Point mutations in a nanobody designed against the Sphingomonas UPF0235 protein SCH01S_09_00140

The nanobody covered a surface formed by the two ends of the target, the Sphingomonas UPF0235 protein SCH01S_09_00140. There, the N-terminal loop and first strand lay beside a C-terminal helix, presenting exposed backbone, a hydrophobic patch and two glutamates. All structures were computed rather than measured, and every effect on binding was a computational judgement of a predicted interface.

Target sequence: MTTLWSHTPDGLLLTVCVTPKASRTAITGTTPLPDGRTALTVRLAAPPVDGAPNTELTTFLAKALGVPKSAITLASGQTARVKTLRIEGPAEAVAGRLCGALER

Starting nanobody sequence: QVQLVESGGGLVQAEGSLRLSCLVSGDIPDNYMIGWYRQAPGKQREFVARIFGGSYISYADSVRGRFTISKDNSKKTLYLQMGSLQPEDTAVYYCRLFFSRVYWGQGTQVTVSS

A model of the two together, with the target as the first chain:
């Protein structure tokens, strides 16, 4: 069993698994990945056109985690369902907001 | 299967002290967030104290200086040492663990009489 996040000097790394074309954008839970990582599951309303899902994902998570949009960088998976995000910020606070979002 | 079992609650007079314990059982990774929350009757559950990672500790303003959170990794036990207790501290106290999902204990009642 693995932790949903890992630490960086400036914040967290977070793996997300996205589902586009949803009725609304939401965090839906977590899922284990075949490589042993744990991913946050996120549904996105945006159509899969011109990077709209990546922009919507970044905007949505910035609000949910209480960081500026500029603090979230797509580290990998620009065109993939499974993406790695680098999130700058106080690691405890970001992880706490993530925990709160999963409780809703 | 992860389980959290709180103990150490009870009735104590104002200005008294009490130590709560939370026994963690099951497989958990090295990186996690664990802490104490409390809920008074008719109120929302609120943050009390938390350990993040190995040693980063945070307290709610209302308990800072009076409560001390600690853990003993060999016993897989989280502690909350509560001092200078006031009637406002009366609540059910819950242990909470987070690493991939949220786990809660059943709670232990703390009652502070004046």
């Amino acid at each position: 069993m693995t932790t949903l996040w890992s630490h960086t000097p400036d914040g967290l790394l977070l793996t997300v698994c996205v589902t586009p074309k949803a009725s609304r954008t939401a965090i839906t839970g977590t899922t284990p990945l075949p490589d042993g990582r744990t991913a946050l599951t996120v549904r996105l309303a945006a159509p899969p056109v011109d990077g709209a899902p990546n922009t919507e994902l970044t905007t949505f998570l910035a609000k949910a985690l209480g960081v500026p949009k500029s603090a979230i960088t797509l580290a990998s998976g620009q065109t993939a369902r499974v993406k790695t995000l680098r999130i700058e910020g106080p690691a405890e606070a970001v992880a706490g907001r993530l925990c709160g979002a999963l409780e809703r | 299967q992860v389980q959290l079992v709180e103990s150490g609650g009870g009735l104590v007079q104002a200005e008294g002290s009490l130590r709560l314990s939370c026994l963690v059982s099951g497989d958990i990774p090295d990186n996690y967030m664990i802490g104490w929350y409390r809920q008074a009757p008719g109120k929302q559950r609120e943050f009390v104290a938390r350990i993040f990672g190995g040693s980063y500790i945070s307290y709610a303003d209302s308990v800072r200086g009076r409560f001390t959170i600690s853990k003993d990794n060999s016993k897989k036990t989280l502690y909350l040492q509560m001092g200078s207790l006031q009637p406002e501290d009366t609540a059910v106290y819950y242990c909470r663990l987070f690493f991939s999902r949220v786990y809660w204990g059943q709670g232990t009642q703390v009652t502070v009489s004046s």

Residues were numbered sequentially along each chain, not by an antibody scheme. In the starting design, CDR1 lay against target Thr3 and Trp5, and CDR2 met the helix near target Glu92. CDR3 reached from the target's N-terminus to Glu103 at the far end of that helix. Each mutant was made from, and compared with, the best design at that point, termed the parent.

(1) Pro29→Leu replaced a CDR1 proline that only grazed target Met1, Thr2 and Thr3. The predicted grip of this mutant on the target loosened greatly, and the parent was kept. No reliable binding arrangement emerged. Such light contacts did not account for the loss, but proline restricts the backbone and may have held CDR1 in shape.

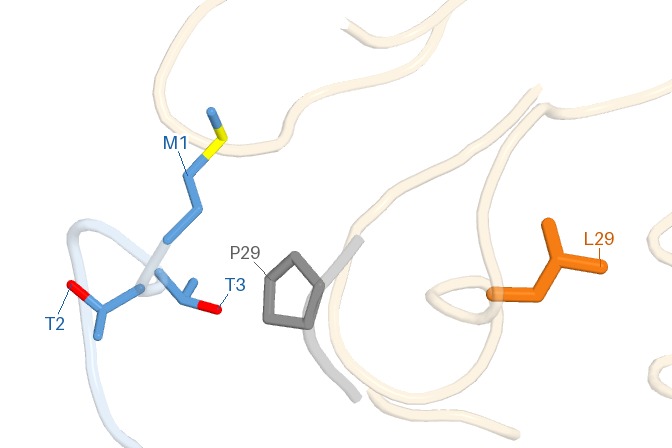
Pro29→Leu, laid onto the parent's pose, is shown near target Met1, Thr2 and Thr3, with the old side chain gray, the new one orange and target residues blue. Throughout, dashed lines are the polar contacts of just the one model drawn; a bond that most other predictions lack is treated as absent in the text.

(2) Phe99→Leu altered a CDR3 residue that rested against target Met1 and Thr3 and formed a backbone-to-backbone hydrogen bond with target Leu4. Once it was made, the modelled interaction was severely undermined, and the mutation was discarded. The mutant could not be placed with confidence. Leucine kept the hydrophobic character and the backbone groups, which suggested that the broad, flat ring itself mattered.

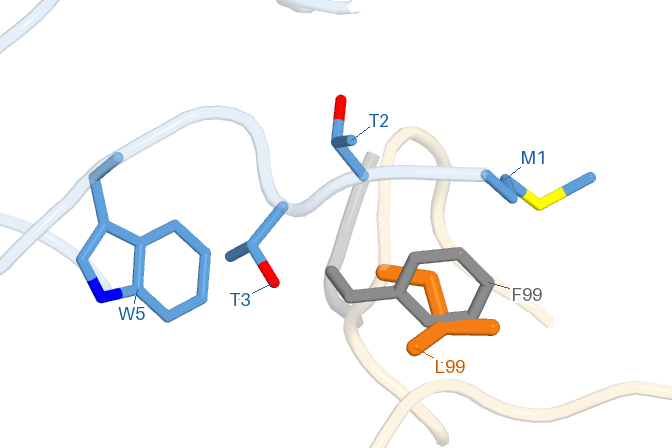
Phe99→Leu, laid onto the parent's pose, is shown with target Met1, Thr2, Thr3 and Trp5.

(3) Phe98→Tyr added a hydroxyl to the CDR3 ring that sat among target Trp5, Leu98, Cys99 and Leu102. Owing to this mutation, the predicted complex weakened sharply, so the parent stood. No dependable pose was found. The hydroxyl was probably forced into a nonpolar hollow between strand and helix, with little room and no good hydrogen-bond partner.

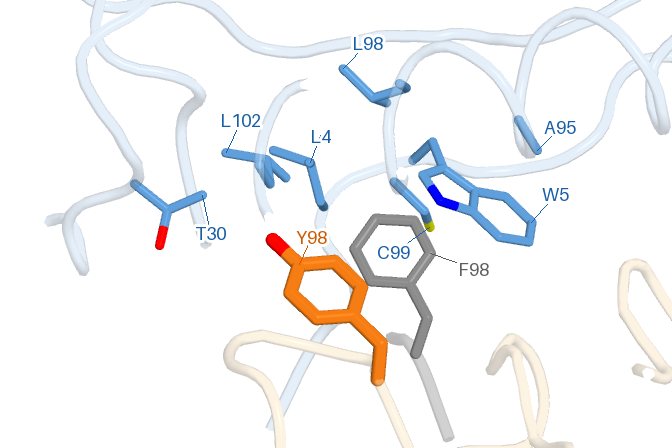
Phe98→Tyr is shown among target Leu4, Trp5, Thr30, Ala95, Leu98, Cys99 and Leu102.

(4) Phe99→Gln put a polar amide in place of the ring that covered target Met1 and Thr3. When it was introduced, predicted binding declined steeply, and it was not retained. The position of the nanobody became uncertain. As with leucine, loss of the aromatic face was a likely cause, perhaps because the ring steadied the adjoining backbone bond to target Leu4.

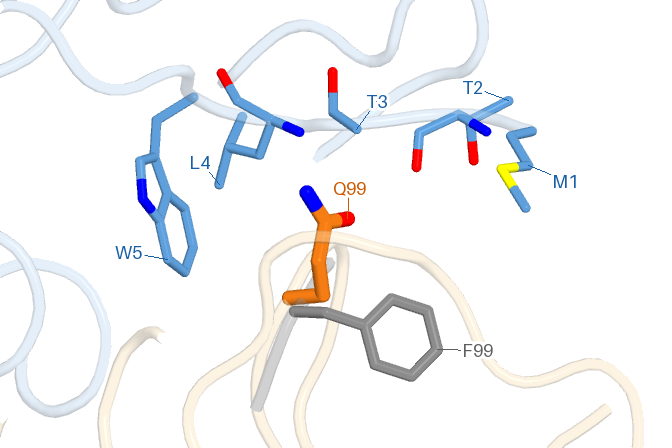
Phe99→Gln is shown beside target residues Met1 through Trp5.

(5) Phe52→Tyr added a hydroxyl to the CDR2 ring that contacted target Trp5, His7, Ala91, Glu92 and Ala95. The modelled grip on the target tightened, and this mutant became the parent. Tyr52 kept most of the packing and formed hydrogen bonds to target Trp5 and His7. Elsewhere, binder Met33 exchanged target Ala95 for Cys99, and framework Tyr37 gained packing and a hydrogen bond with target Glu103. Binder Asn31 stopped packing on target Trp5, and binder Arg50 lost its salt bridge to target Glu92. The gain probably arose because the ring nitrogens of tryptophan and histidine offered the hydroxyl polar partners, which the hollow around binder Phe98 apparently lacked.

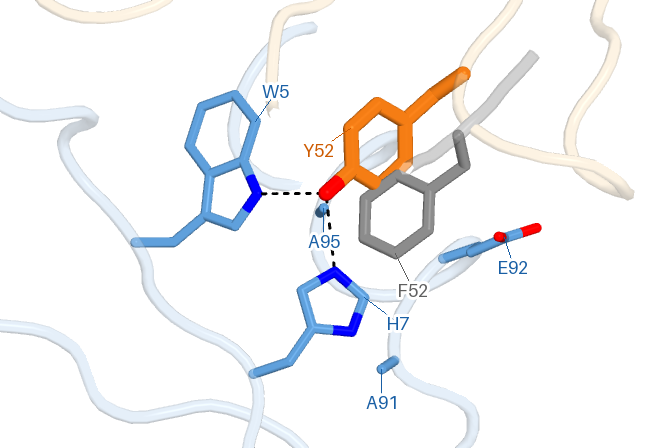
Phe52→Tyr is shown with target Trp5, His7, Ala91, Glu92 and Ala95.

(6) Arg101→Pro changed a CDR3 residue that had no consistent contact with the target. Once proline was in place, the computed interaction was badly undermined, and the Tyr52 parent was kept. No credible docking resulted, and lost contacts could not explain this. Proline removes a backbone NH and limits the chain's angles, so it may have distorted the loop carrying binder Phe98 and Phe99.

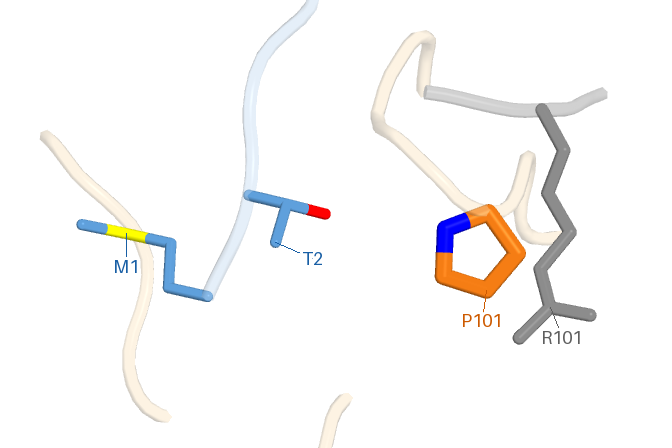
Arg101→Pro is shown with target Met1 and Thr2.

(7) Met33→Gln exchanged the CDR1 side chain that lay against target Cys99 for a polar one of similar length. Owing to the exchange, the modelled complex weakened greatly, and the mutant was set aside. It had no well-defined pose. This face of the helix, lined by target Ala95, Gly96 and Cys99, probably offered an amide little to compensate for the water it would shed.

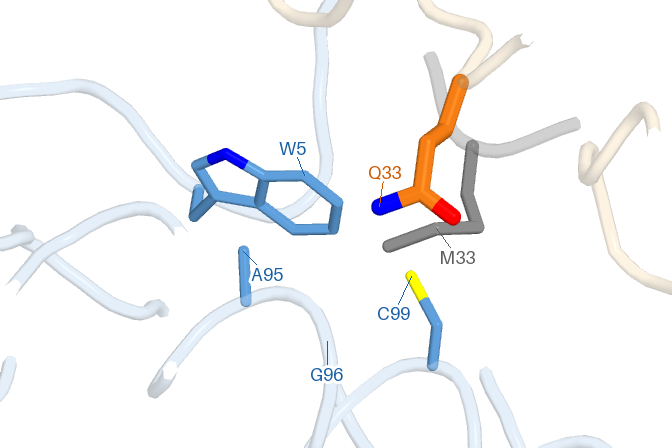
Met33→Gln is shown facing target Trp5, Ala95, Gly96 and Cys99.

(8) Arg50→Gln removed the charge from a CDR2 residue that, in this parent, formed a salt bridge with target Glu103. When it was introduced, predicted binding declined markedly, so Arg50 stayed. The nanobody shifted, and Gln50 only brushed target Gly96. Binder Met33 regained target Ala95, but binder Gly54 and Ser55 lost their hydrogen bonds to target Glu92. A long, positive side chain seemed to suit this helix, where it could pair with either glutamate depending on the pose.

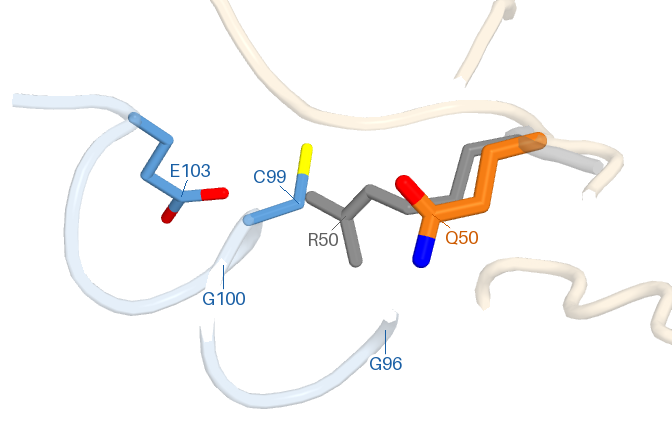
Arg50→Gln is shown with target Gly96, Cys99, Gly100 and Glu103.

(9) Tyr56→Asp replaced a CDR2 ring that leaned on target Glu92, Ala93 and Gly96. The predicted grip neither tightened nor loosened appreciably, and the parent was retained. Asp56 still touched target Glu92, bringing two negative charges close together, and the pose moved. Binder Arg50 recovered its salt bridge with that glutamate, and binder Met33 traded target Cys99 for Glu92 and Ala95, while binder Tyr37 lost target Glu103. The restored salt bridge may have offset the repulsion, and the ring at position 56 appeared dispensable.

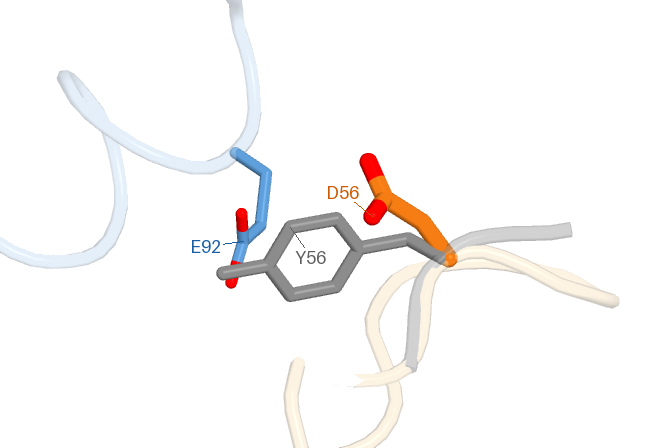
Tyr56→Asp is shown beside target Glu92, with the parent laid onto the mutant's pose.

(10) Phe99→Met placed a flexible hydrophobic chain where the ring had met target Met1 and Thr3, next to the backbone bond with target Leu4. Once it was made, the predicted interaction was heavily undermined, and Phe99 was kept. No trustworthy arrangement was obtained. Together with the leucine result, this implied that hydrophobicity alone was insufficient and that the target's N-terminal loop favored a rigid, flat surface.

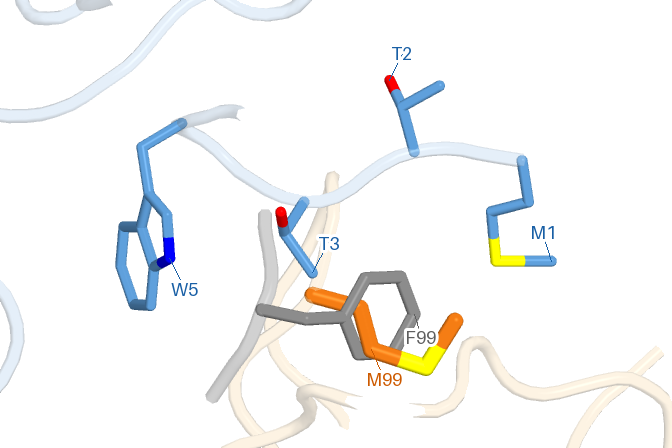
Phe99→Met is shown with target Met1, Thr2, Thr3 and Trp5.

(11) Tyr32→Ala truncated a CDR1 residue that made only marginal contact with target Trp5. Owing to the truncation, the computed complex weakened drastically, and the parent was unchanged. The mutant did not settle convincingly on the target. The slight direct contact did not explain this, although the ring may have braced the loop between binder Asn31 and Met33, both of which touched the target.

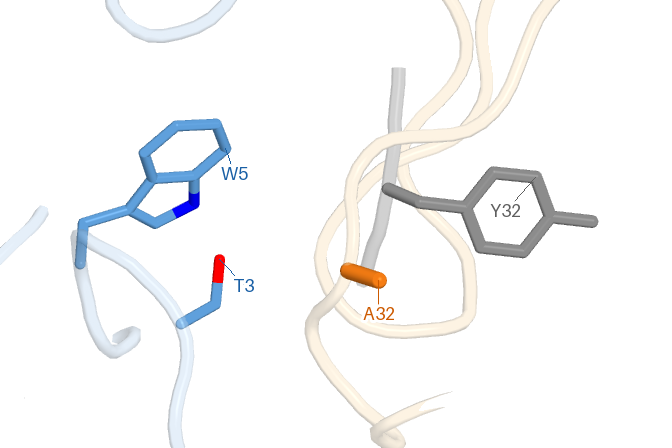
Tyr32→Ala is shown near target Thr3 and Trp5.

(12) Pro29→Ser substituted a small polar residue for the CDR1 proline, which now just skimmed target Thr3. When it was introduced, modelled binding declined sharply, and the mutation was dropped. Again the pose was unresolved. A larger nonpolar residue and a small polar one had now fared alike, which pointed to the backbone constraint of proline as the feature that mattered.

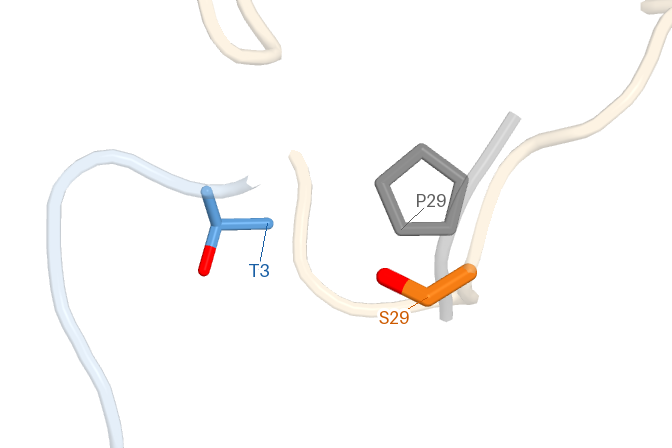
Pro29→Ser is shown near target Thr3.

(13) Tyr52→Ala removed the CDR2 side chain that hydrogen-bonded to target Trp5 and His7 and packed against them, Glu92 and Ala95. The predicted grip loosened greatly, so Tyr52 remained. No confident placement survived. A methyl group presumably could not span the target's strand and helix. Across the three residues examined here, the ring appeared to supply the essential packing and the hydroxyl a further gain.

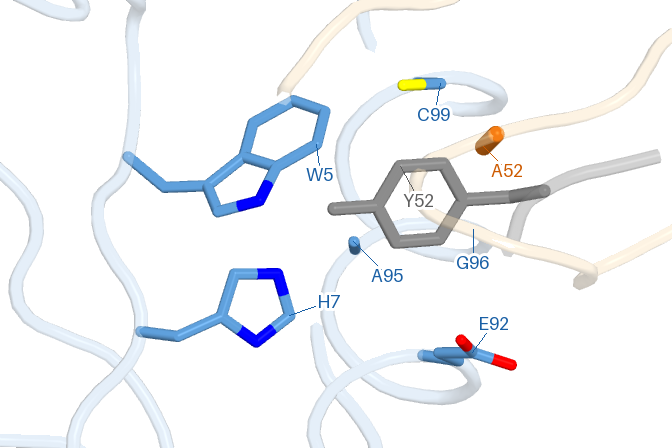
Tyr52→Ala is shown with target Trp5, His7, Glu92, Ala95, Gly96 and Cys99.

(14) Phe98→Trp enlarged the CDR3 ring that nestled against target Leu4, Trp5, Cys99 and Leu102. Once it was made, the modelled interaction was severely undermined, and the mutant was not taken further. Its binding mode could not be established. Tryptophan, like tyrosine, adds both bulk and a polar group, so the hollow seemed closely matched to phenylalanine, although size and polarity could not be separated as causes.

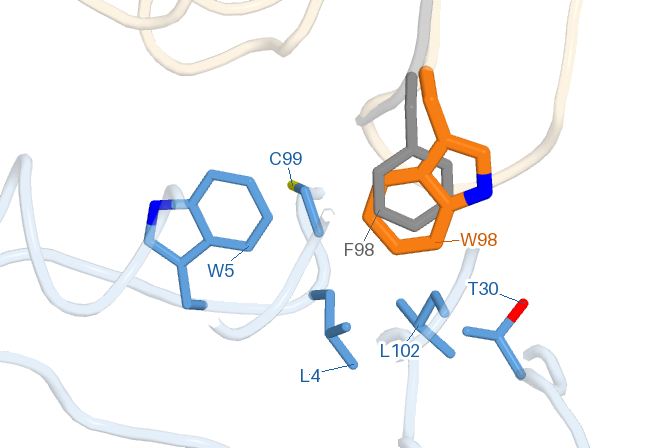
Phe98→Trp is shown among target Leu4, Trp5, Thr30, Cys99 and Leu102.

(15) Phe99→Asp brought a short, charged side chain to the CDR3 position that contacted target Met1, Thr3 and Leu4. Owing to this mutation, the predicted complex weakened greatly, and the parent was kept. No reliable pose emerged. A carboxylate would be costly to bury against methionine, but the missing ring, common to all four replacements, was the simpler explanation.

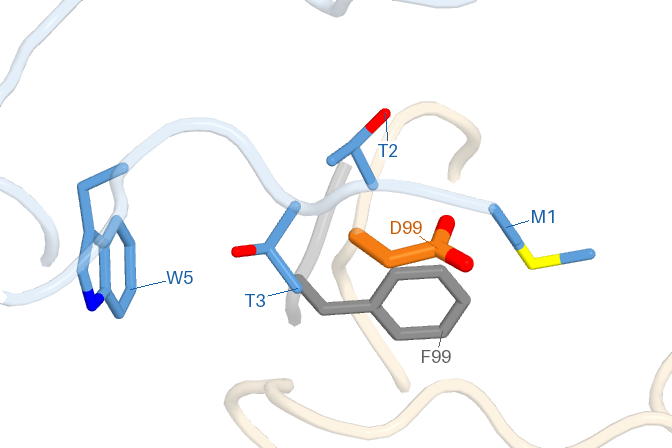
Phe99→Asp is shown with target Met1, Thr2, Thr3 and Trp5.

(16) Arg96→Tyr replaced a residue at the base of CDR3 that lay against target Glu103 and formed a salt bridge with it. When it was introduced, predicted binding improved greatly, and this mutant became the parent. The nanobody shifted, and Tyr96 packed against target Cys99. Binder Asn31 gained packing on target Trp5 and hydrogen bonds to its backbone and side chain. Binder Tyr37 and Arg50 lost their polar links to target Glu103, with Arg50 now pairing with target Glu92, and binder Gly54 lost its hydrogen bond to that residue. Covering the nonpolar middle of the helix and seating CDR1 more closely probably outweighed the salt bridges at the end of the helix, where water would compete for the charges.

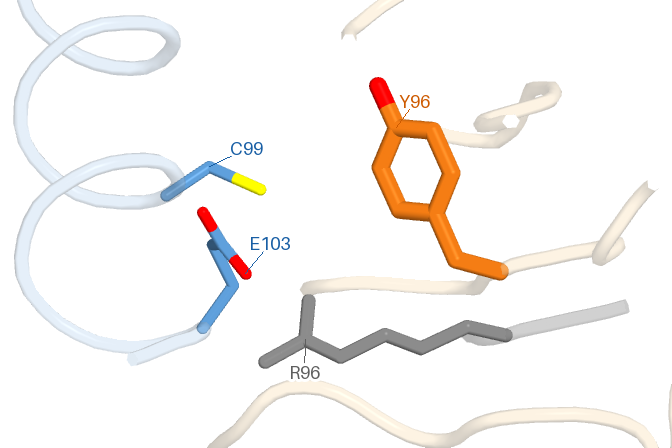
Arg96→Tyr is shown with target Cys99 and Glu103.

(17) Arg101→Gln neutralized a CDR3 residue that made only glancing contact with target Thr30. The computed grip was neither noticeably tighter nor looser, and the parent kept Arg101. Gln101 lightly touched target Met1 and Thr30. The charge therefore seemed to contribute little, consistent with the earlier proline having acted through the backbone.

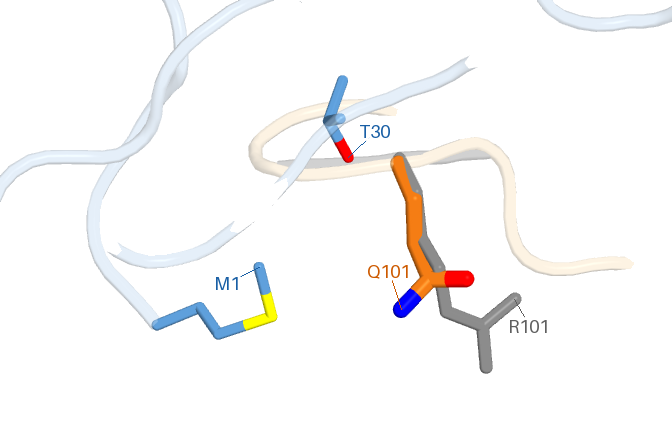
Arg101→Gln is shown near target Met1 and Thr30.

(18) Asn31→Tyr enlarged a CDR1 residue that packed on target Thr3 and Trp5, bonded through its backbone to Thr3, and hydrogen-bonded to both the backbone and side chain of Trp5. Once it was made, the predicted interaction was undermined, clearly though not drastically, and Asn31 was retained. Tyr31 kept the contacts with target Thr3 and reached target His7, but lost all those with Trp5. The compact amide, able to both donate and accept hydrogen bonds, probably suited the strand edge better than a bulky ring.

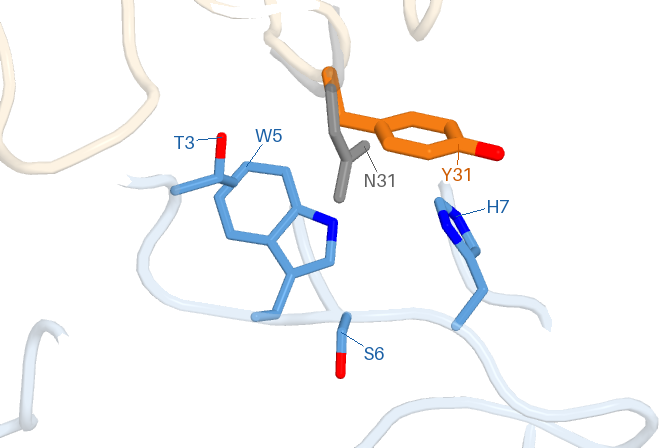
Asn31→Tyr is shown with target Thr3, Trp5, Ser6 and His7.

The best design overall was mutant 16, which carried Phe52→Tyr and Arg96→Tyr. Its interface was modelled with confidence, and it was predicted to bind far better than the starting nanobody.

Final nanobody sequence: QVQLVESGGGLVQAEGSLRLSCLVSGDIPDNYMIGWYRQAPGKQREFVARIYGGSYISYADSVRGRFTISKDNSKKTLYLQMGSLQPEDTAVYYCYLFFSRVYWGQGTQVTVSS

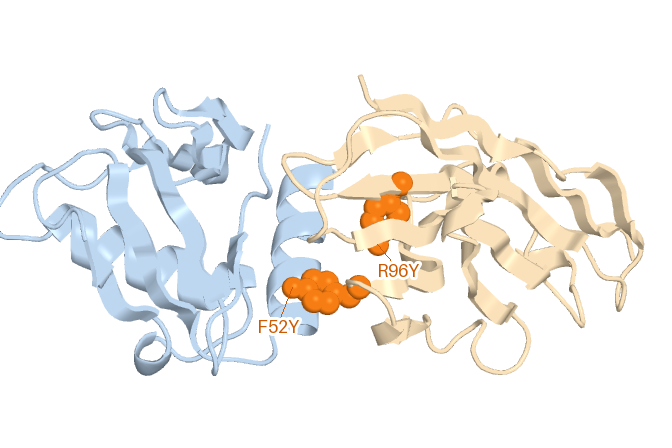
The whole final complex is shown with the target pale blue, the binder pale orange and the side chains that differ from the start as orange spheres.

The predictions favored a binder that bridged the target's N-terminal segment and C-terminal helix with well-matched aromatic residues. Binder Phe98 filled the hollow formed by target Leu4, Trp5, Leu98, Cys99 and Leu102, while binder Phe99 covered target Met1 and Thr3 and paired its backbone with Leu4. Tyrosine was preferred at position 52, where its hydroxyl reached target Trp5 and His7, and at position 96, where it joined binder Met33 over target Cys99. The favored polar residues were the small amide of Asn31 at target Trp5 and the positive charge of Arg50, which finally paired with target Glu92. Salt bridges to target Glu103 appeared expendable, and positions 56 and 101 tolerated aspartate and glutamine, respectively.

The predictions argued against larger or more polar rings at position 98, non-aromatic residues at 99, truncation at 52, a polar residue at 33, loss of charge at 50 and a bulky ring at 31. They also disfavored replacing binder Pro29, truncating Tyr32 or putting proline at 101, positions that scarcely met the target but probably shaped the loops that did.